# A nanobody against a bacterial SCP2 domain

Let's begin with the surface our nanobody covered. On the target, a bacterial SCP2 domain-containing protein, a helical stretch near the start of the chain lay beside a helix and loop near its end, mixing nonpolar side chains with charged ones.

The target sequence: MPEFPSVEWFRAAADLLNASDSFKRLGTCDAEMGVQVGDRYFEIDFEAFEVKDVKEIDAKRAEELDFVLVQSPEAWRAMIEDIQKNGRATHEYTLNSLDLRSAEEFARGKDYHRRDTFYRFNQTFQEFFDMAAKIPTTFPAGVA

The starting nanobody: EVQLVESGGGLVQAGGSLRLSCVASGITIEGDLMAWYRQPPGNERDWVATIFGDSARYADSVKGRFTVSRDNAKNTLYLQMNSLEPEDTATYYCWDFGNKIWGQGTLVTVSS

A model of the two together, with the target as the first chain:
């Protein structure tokens, strides 16, 4: 059972998304999406009609991406568990809602025009995370 | 000659049971992320269940009625289908995500 976060987990989400018809209907997406969970950073590369690559990266590479999604490990777990319970993110846990509610930036990026990619393809990124409903998932035995 | 071969489909009355098999050759499926999908006549392919290692998740429409399992010694993925309903009528496919390979499908018809 893959642990969240891990390359294995994000690769499973990518593979499920690439096999879905709904993803193909969203149109093309070209984006370097970052995900930060604690001290770990992941890159998910969208190219045309697929997720082309998934890898763990360092903080320096993460600064070069179009944007990085940032929240606490506990918040990531809550989002994933919401998706697993409901089959998709409920209104409070959508990426758009998390971004609107965050007093600190949820979607972060150095270049304003590149960071705008998050908003432009928001539904594509939401469908990526909604694949969590299909992934048997474990979480780290706590940071304590 | 890498392939997945589904079998065990057929005609069954509502309330009945079937067990589908997906036999792999040319690859080893132990531990792989795999899934069952189904395609009802004239419709798109729907996700049914995912297995990863010993753990599984199911579509809401089949929870409690279907069970996915794997026999590593036989290199075979199974789908046990109980309490079948006419809405379960479809061609069932197995999918191996790592090798990006589909089986040919096996038809299940559930009559009322």
């Amino acid at each position: 059972m893959p642990e969240f976060p891990s390359v294995e987990w994000f690769r499973a989400a990518a593979d499920l998304l690439n096999a879905s018809d709904s993803f193909k209907r969203l149109g093309t997406c070209d984006a370097e999406m970052g995900v930060q969970v604690g001290d770990r950073y992941f890159e998910i590369d969208f190219e045309a009609f697929e997720v082309k690559d998934v890898k763990e990266i360092d903080a320096k590479r993460a600064e070069e991406l179009d944007f990085v999604l940032v929240q606490s490990p506990e918040a990531w777990r809550a989002m994933i568990e919401d998706i697993q319970k409901n089959g998709r993110a409920t209104h409070e846990y959508t990426l758009n809602s998390l971004d609107l509610r965050s007093a600190e930036e949820f979607a972060r990026g150095k270049d304003y025009h590149r960071r705008d990619t998050f908003y432009r393809f928001n539904q594509t990124f939401q469908e990526f995370f909604d694949m969590a409903a299909k992934i048997p998932t474990t979480f780290p035995a706590g940071v304590a | 000659e890498v392939q997945l071969v589904e079998s065990g489909g057929g005609l069954v009355q509502a309330g009945g049971s079937l067990r589908l098999s997906c036999v792999a050759s040319g690859i080893t499926i132990e531990g792989d992320l795999m899934a069952w999908y189904r395609q009802p006549p004239g419709n798109e392919r729907d996700w049914v269940a995912t297995i990863f290692g010993d753990s599984a998740r199911y579509a809401d429409s089949v929870k409690g009625r279907f069970t996915v399992s794997r026999d590593n010694a036989k290199n075979t993925l199974y789908l046990q289908m109980n309490s079948l309903e006419p809405e379960d009528t479809a061609t069932y496919y197995c999918w191996d995500f790592g090798n990006k390979i589909w089986g040919q499908g096996t038809l299940v018809t559930v009559s009322s």

All the structures and binding effects here came from computation, with nothing measured at the bench. Numbering runs sequentially along each chain, without an antibody scheme.

At the outset, the binder's CDR1 touched target A12 through L33, CDR2 lay over target P2 and A133 to P136, and CDR3 met target D15 and L16 through F97. Each mutant was compared with the parent, meaning the best design up to that point.

## 1. F52->N and S55->F

Under F52->N and S55->F, predicted affinity for the target fell sharply. In the parent's CDR2, F52 rested against target P2, E8 and P136, and S55 also touched that last proline. The mutant could not be placed reliably. Losing a ring suited to prolines may have hurt, as may the added bulk at 55.

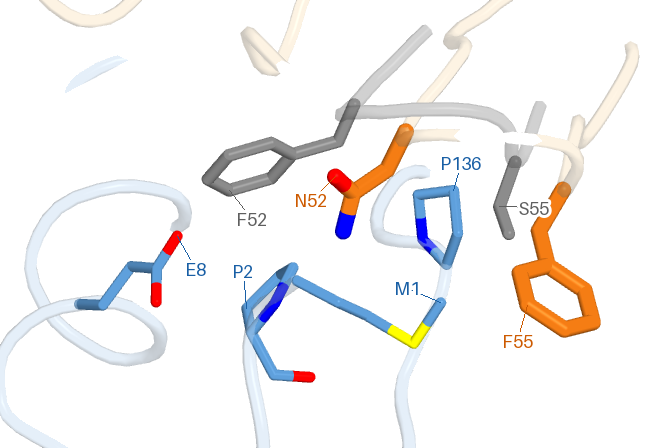
F52->N and S55->F near target M1, P2, E8 and P136, with old side chains gray, new ones orange and target residues blue. Throughout, dashed lines are the polar contacts of just the one model drawn; the text counts only contacts that most of the models share.

## 2. A56->Y and F97->H

Consider A56->Y with F97->H, which worsened predicted binding. Binder position 56 only grazed target P136, before and after. H97 hydrogen-bonded to target D15 but gave up target L16. Binder W95 gained contacts along that helix, while L33 lost target A12. The new hydrogen bond apparently did not cover the losses.

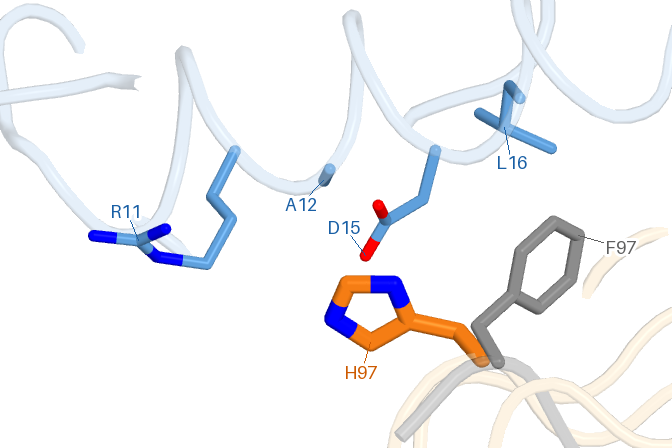
F97->H beside target R11, A12, D15 and L16.

## 3. T50->D, R57->M and F97->H

The T50->D, R57->M and F97->H variant lost much of its predicted affinity. In the parent, T50 hydrogen-bonded to the target backbone at K134, and R57 did so at Q84 and A133. Methionine's side chain cannot donate such bonds, nor can charged aspartate's, but with no dependable model of the complex, that explanation remained a guess.

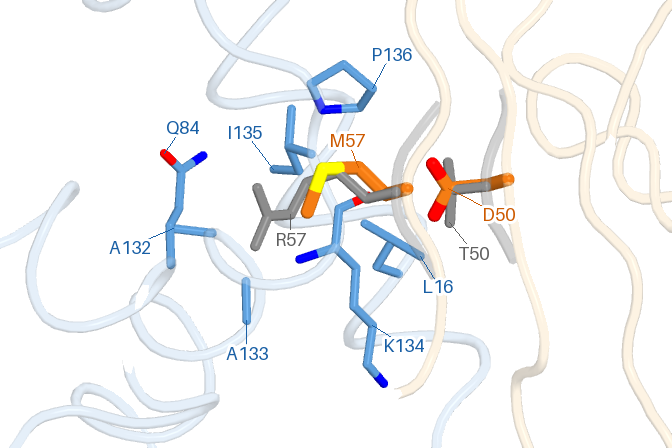
R57->M and T50->D, laid onto the parent's pose, near target Q84 and A132 to P136.

## 4. S55->A and F97->L

Under S55->A and F97->L, computed affinity went up. Binder A55 kept target P136 and added M1, nonpolar neighbours that plausibly suited a methyl group. L97 held target D15 and L16, as the ring had. Elsewhere, binder F52 reached target A12, and W95 reached target A19. Both mutations went forward in the new parent.

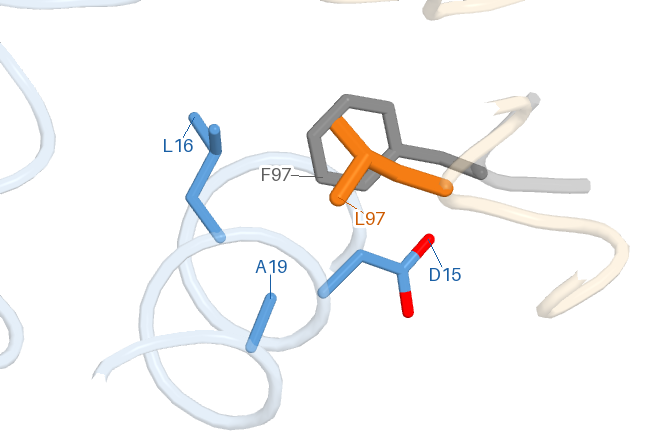
F97->L beside target D15, L16 and A19.

## 5. W95->V and G98->N

Consider W95->V with G98->N, which greatly worsened modelled binding. The parent's W95 had leaned on target A19, while G98 only brushed target D15. No trustworthy placement emerged for the mutant. Valine may have been too short to replace tryptophan, though losing glycine could also have reshaped CDR3.

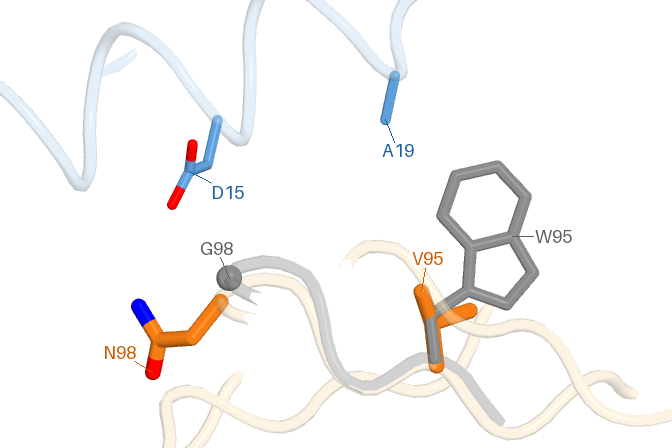
G98->N and W95->V, laid onto the parent's pose, near target D15 and A19.

## 6. D32->N, F52->E and A55->S

The D32->N, F52->E and A55->S variant suffered a large loss of predicted affinity, and its position on the target was uncertain. Binder D32 had made no lasting contact, but F52 had touched target P2, E8, A12 and P136. A glutamate probably sat poorly among nonpolar residues and another acid, and serine made binder position 55 more polar too.

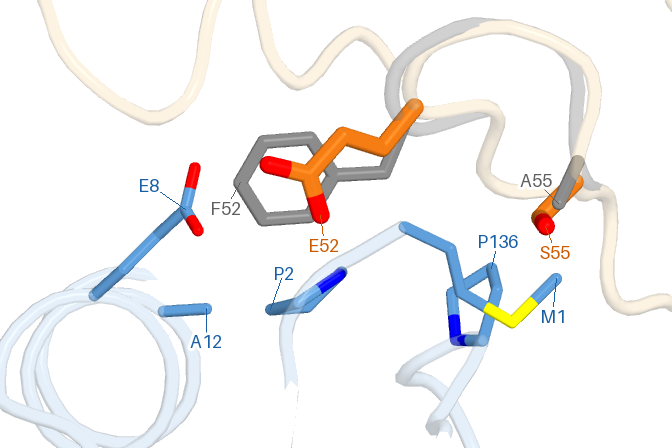
F52->E and A55->S, laid onto the parent's pose, near target M1, P2, E8, A12 and P136.

## 7. L33->M and F52->L

Under L33->M and F52->L, predicted affinity went down. Binder M33 simply kept target A12. L52 held target P2 and gained M1, but let go of E8, A12 and P136. The smaller side chain seemingly left surface uncovered that methionine did not take over.

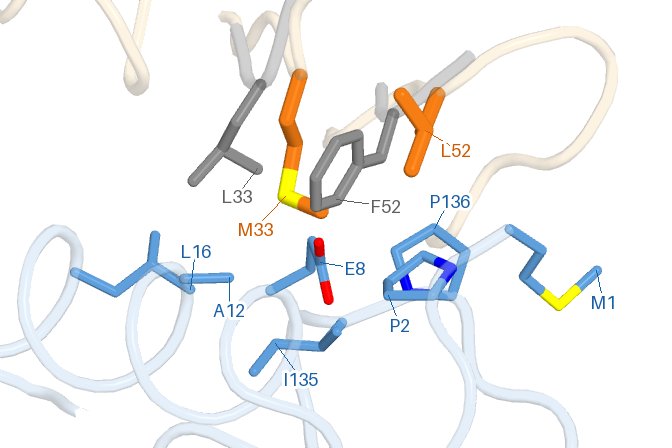
F52->L and L33->M among target M1, P2, E8, A12 and P136.

## 8. L33->F and F52->V

Consider L33->F with F52->V, which improved predicted binding. Binder F33 reached beyond target A12 to P2 and I135, while V52 retained target P2 and P136. Binder W95 added target D15 and L16. Perhaps a ring at 33 bridged the two ends of the target chain, with valine leaving it room. The pair was carried forward together.

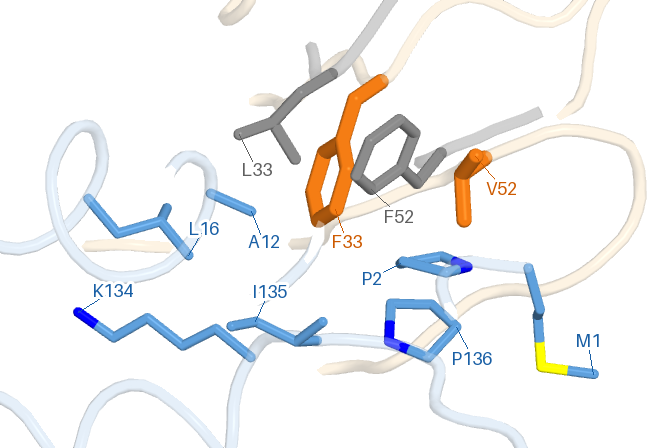
F52->V and L33->F among target P2, A12, I135 and P136.

## 9. V52->F, A56->L and L97->R

The V52->F, A56->L and L97->R variant lost a great deal of computed affinity. The whole binder shifted: F52 now met target R120, R97 hydrogen-bonded to target T117, and L56 had no stable partner. Binder F33 lost target P2, A12 and I135. Crowding between rings at 33 and 52, or a charge beside target L16, might have dislodged it.

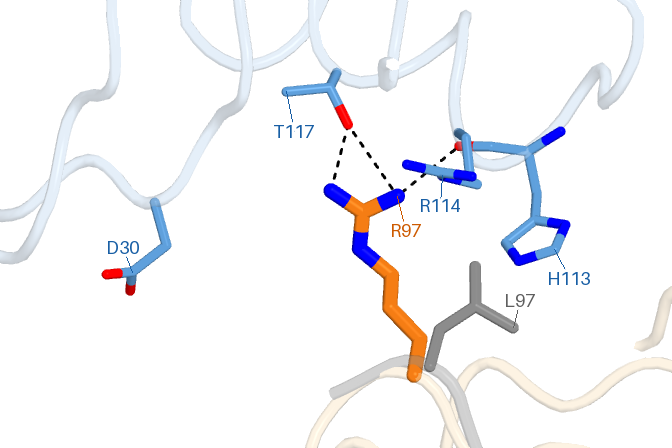
L97->R near target D30, H113, R114 and T117, with the parent laid onto the new pose.

## 10. R57->Q and G98->K

Under R57->Q and G98->K, modelled affinity dropped. Binder R57 had stretched along target A133 to P136 and bonded to the backbone of Q84 and A133. The shorter glutamine touched only target K134 and P136, without those bonds. Binder position 98 had no steady contact either way, so losing arginine was the likelier cause.

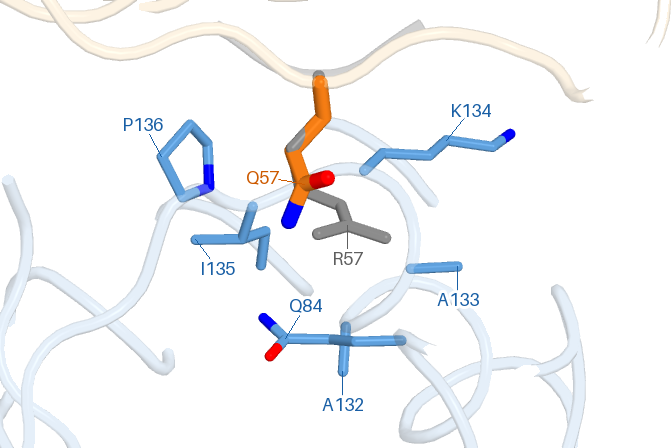
R57->Q beside target Q84 and A132 to P136.

## 11. D32->R, G53->D and N99->T

Consider D32->R, G53->D and N99->T, which together strengthened predicted binding. Where glycine had made no lasting contact, binder D53 hydrogen-bonded to the backbone of target M1, a natural role for a carboxylate. Binder positions 32 and 99 still lacked steady partners. Framework R45 gained a backbone hydrogen bond to target D21, and binder F33 reached target L16. No single mutation could claim the credit, and all three entered the parent.

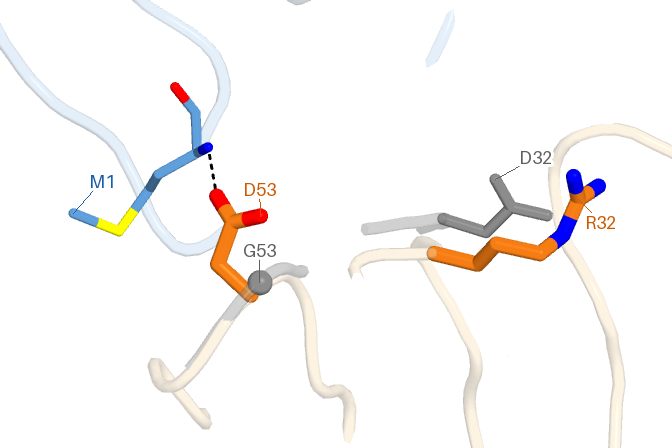
G53->D and D32->R, shown with target M1.

## 12. R57->M and W95->Y

The R57->M and W95->Y variant lost predicted affinity. Notice that methionine touched the same target residues as arginine but made no backbone hydrogen bonds, hinting that shape alone was insufficient. However, binder Y95 kept only target A19, dropping D15 and L16, so either mutation could have been responsible.

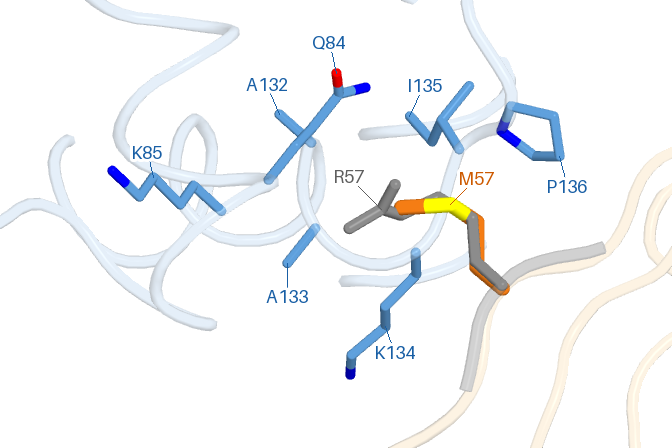
R57->M beside target Q84, K85 and A132 to P136.

## 13. R57->Q and K100->T

Under R57->Q and K100->T, computed affinity fell steeply. Binder Q57 kept the backbone bond to target A133 but lost Q84 and I135. In CDR3, K100 had formed a salt bridge with target D15, which neutral threonine could not replace. Weakening two separate polar anchors may explain the size of the fall.

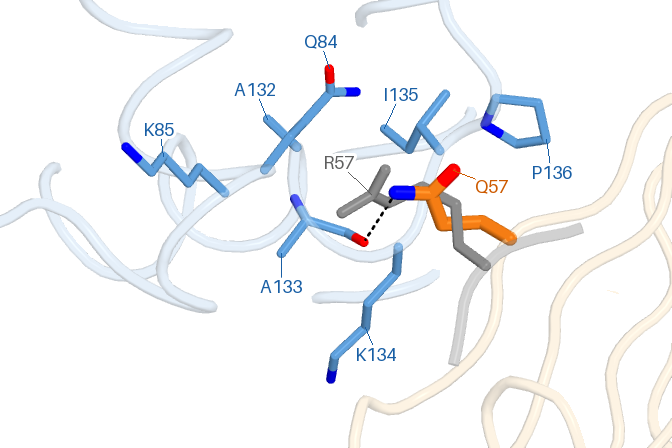
R57->Q near target Q84, A133, K134 and P136.

## 14. D53->G and L97->F

Consider D53->G with L97->F, which weakened predicted binding. Both restored starting residues. Glycine gave up the bond to target M1, and binder F97 traded target A12 for L16. Binder F33 and W95 both lost that leucine, suggesting that the larger ring displaced its neighbours.

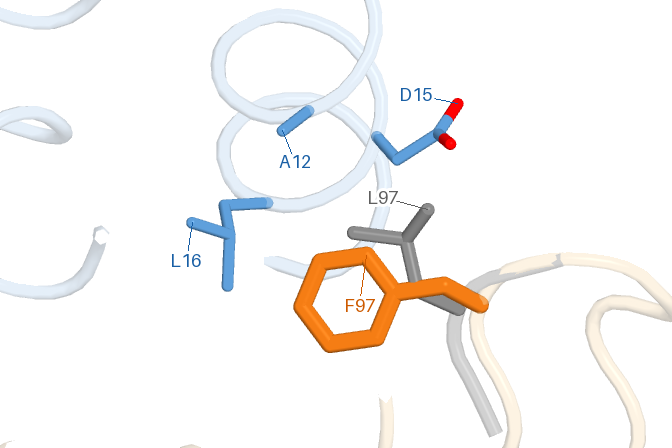
L97->F beside target A12, D15 and L16.

## 15. F33->L and R57->H

The F33->L and R57->H variant shed much of its modelled affinity. The parent's F33 spanned target P2, A12, L16, I135 and P136, whereas leucine merely skimmed A12 and P136. Binder H57 kept the backbone bond to target A133 but not Q84. Both replacements seemed to lack reach.

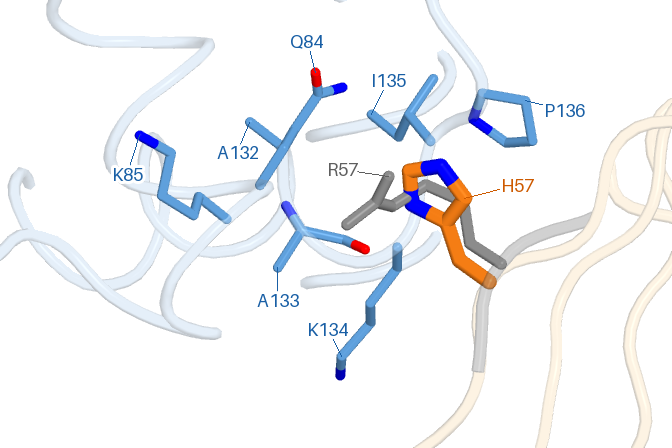
R57->H beside target Q84, K85 and A132 to P136.

## 16. E30->S, V52->L and R57->Q

Under E30->S, V52->L and R57->Q, predicted affinity went far down. Binder position 30 had no regular contact in either form, and L52 kept valine's partners, target M1, P2 and P136. Q57 lacked arginine's backbone bonds. Binder D53 also lost its bond to target M1, and F33 lost target P2, perhaps because leucine nudged them aside.

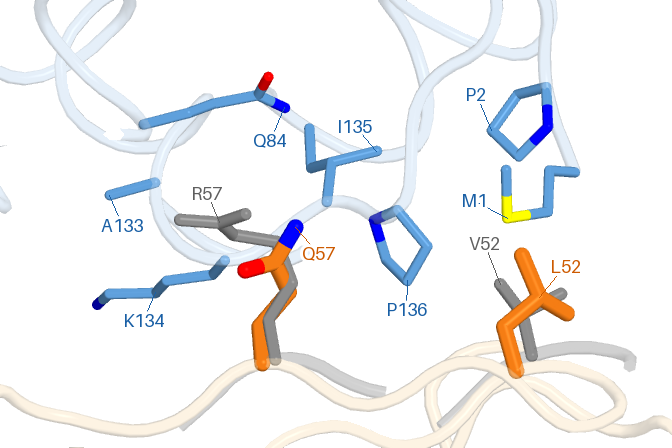
R57->Q and V52->L among target M1, P2, Q84 and A133 to P136.

## 17. F33->L and R57->L

Consider F33->L with R57->L, which made predicted binding much worse. Binder L33 had no consistent hold on the target, and V52 lost target P2. L57 still lay against target K134 to P136 but could not hydrogen-bond through its side chain. Being hydrophobic was apparently not enough for this pair of positions.

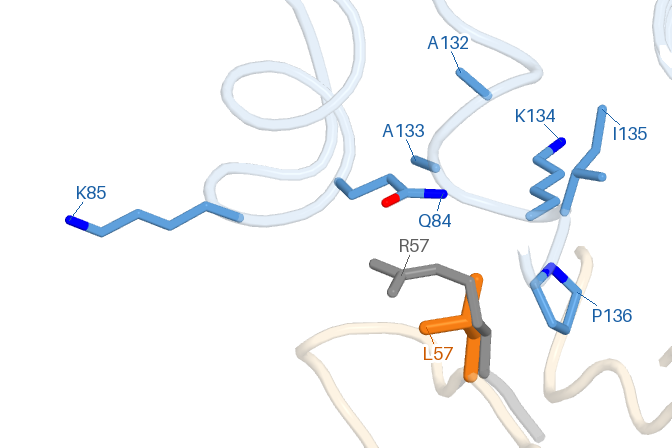
R57->L beside target Q84, K85 and A132 to P136.

## What this target wants

The best design overall was mutant 11, predicted to bind far better than the start, with a confidently modelled interface. It carried D32->R, L33->F, F52->V, G53->D, S55->A, F97->L and N99->T.

Its sequence: EVQLVESGGGLVQAGGSLRLSCVASGITIEGRFMAWYRQPPGNERDWVATIVDDAARYADSVKGRFTVSRDNAKNTLYLQMNSLEPEDTATYYCWDLGTKIWGQGTLVTVSS

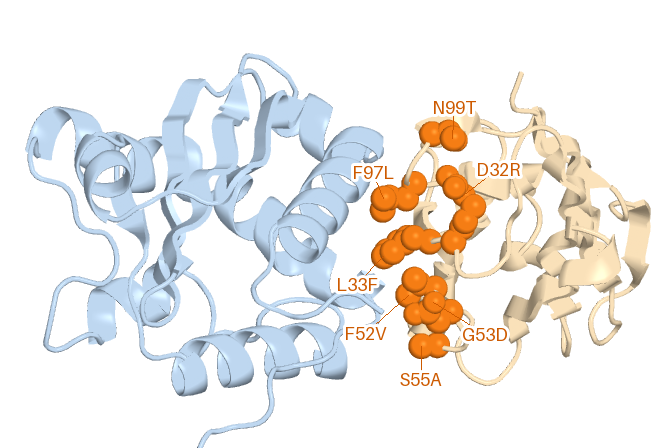
The whole final complex, with the target pale blue, the binder pale orange and side chains that differ from the start as orange spheres.

So what should we take home? Mutations always came in groups, so each preference is an inference. The predictions favored a nonpolar centre on the binder: aromatic F33 between target P2, A12 and I135, with compact V52 and A55 against target M1 and P136. Binder W95 and L97 covered the target helix from A12 to A19.

Around that centre, they favored polar anchors. Binder R57 bonded to the target backbone at Q84 and A133, and every mutant that replaced it fared worse. Binder T50 and D53 held the target backbone at K134 and M1, while binder K100 and E44 formed salt bridges with target D15 and R25, respectively.

The predictions argued against combinations that made binder position 52 polar, put rings at both 33 and 52, shrank W95, or placed histidine or arginine at 97. They favored keeping the nonpolar side chains fitted to one another, and leaving that arginine at 57 in place.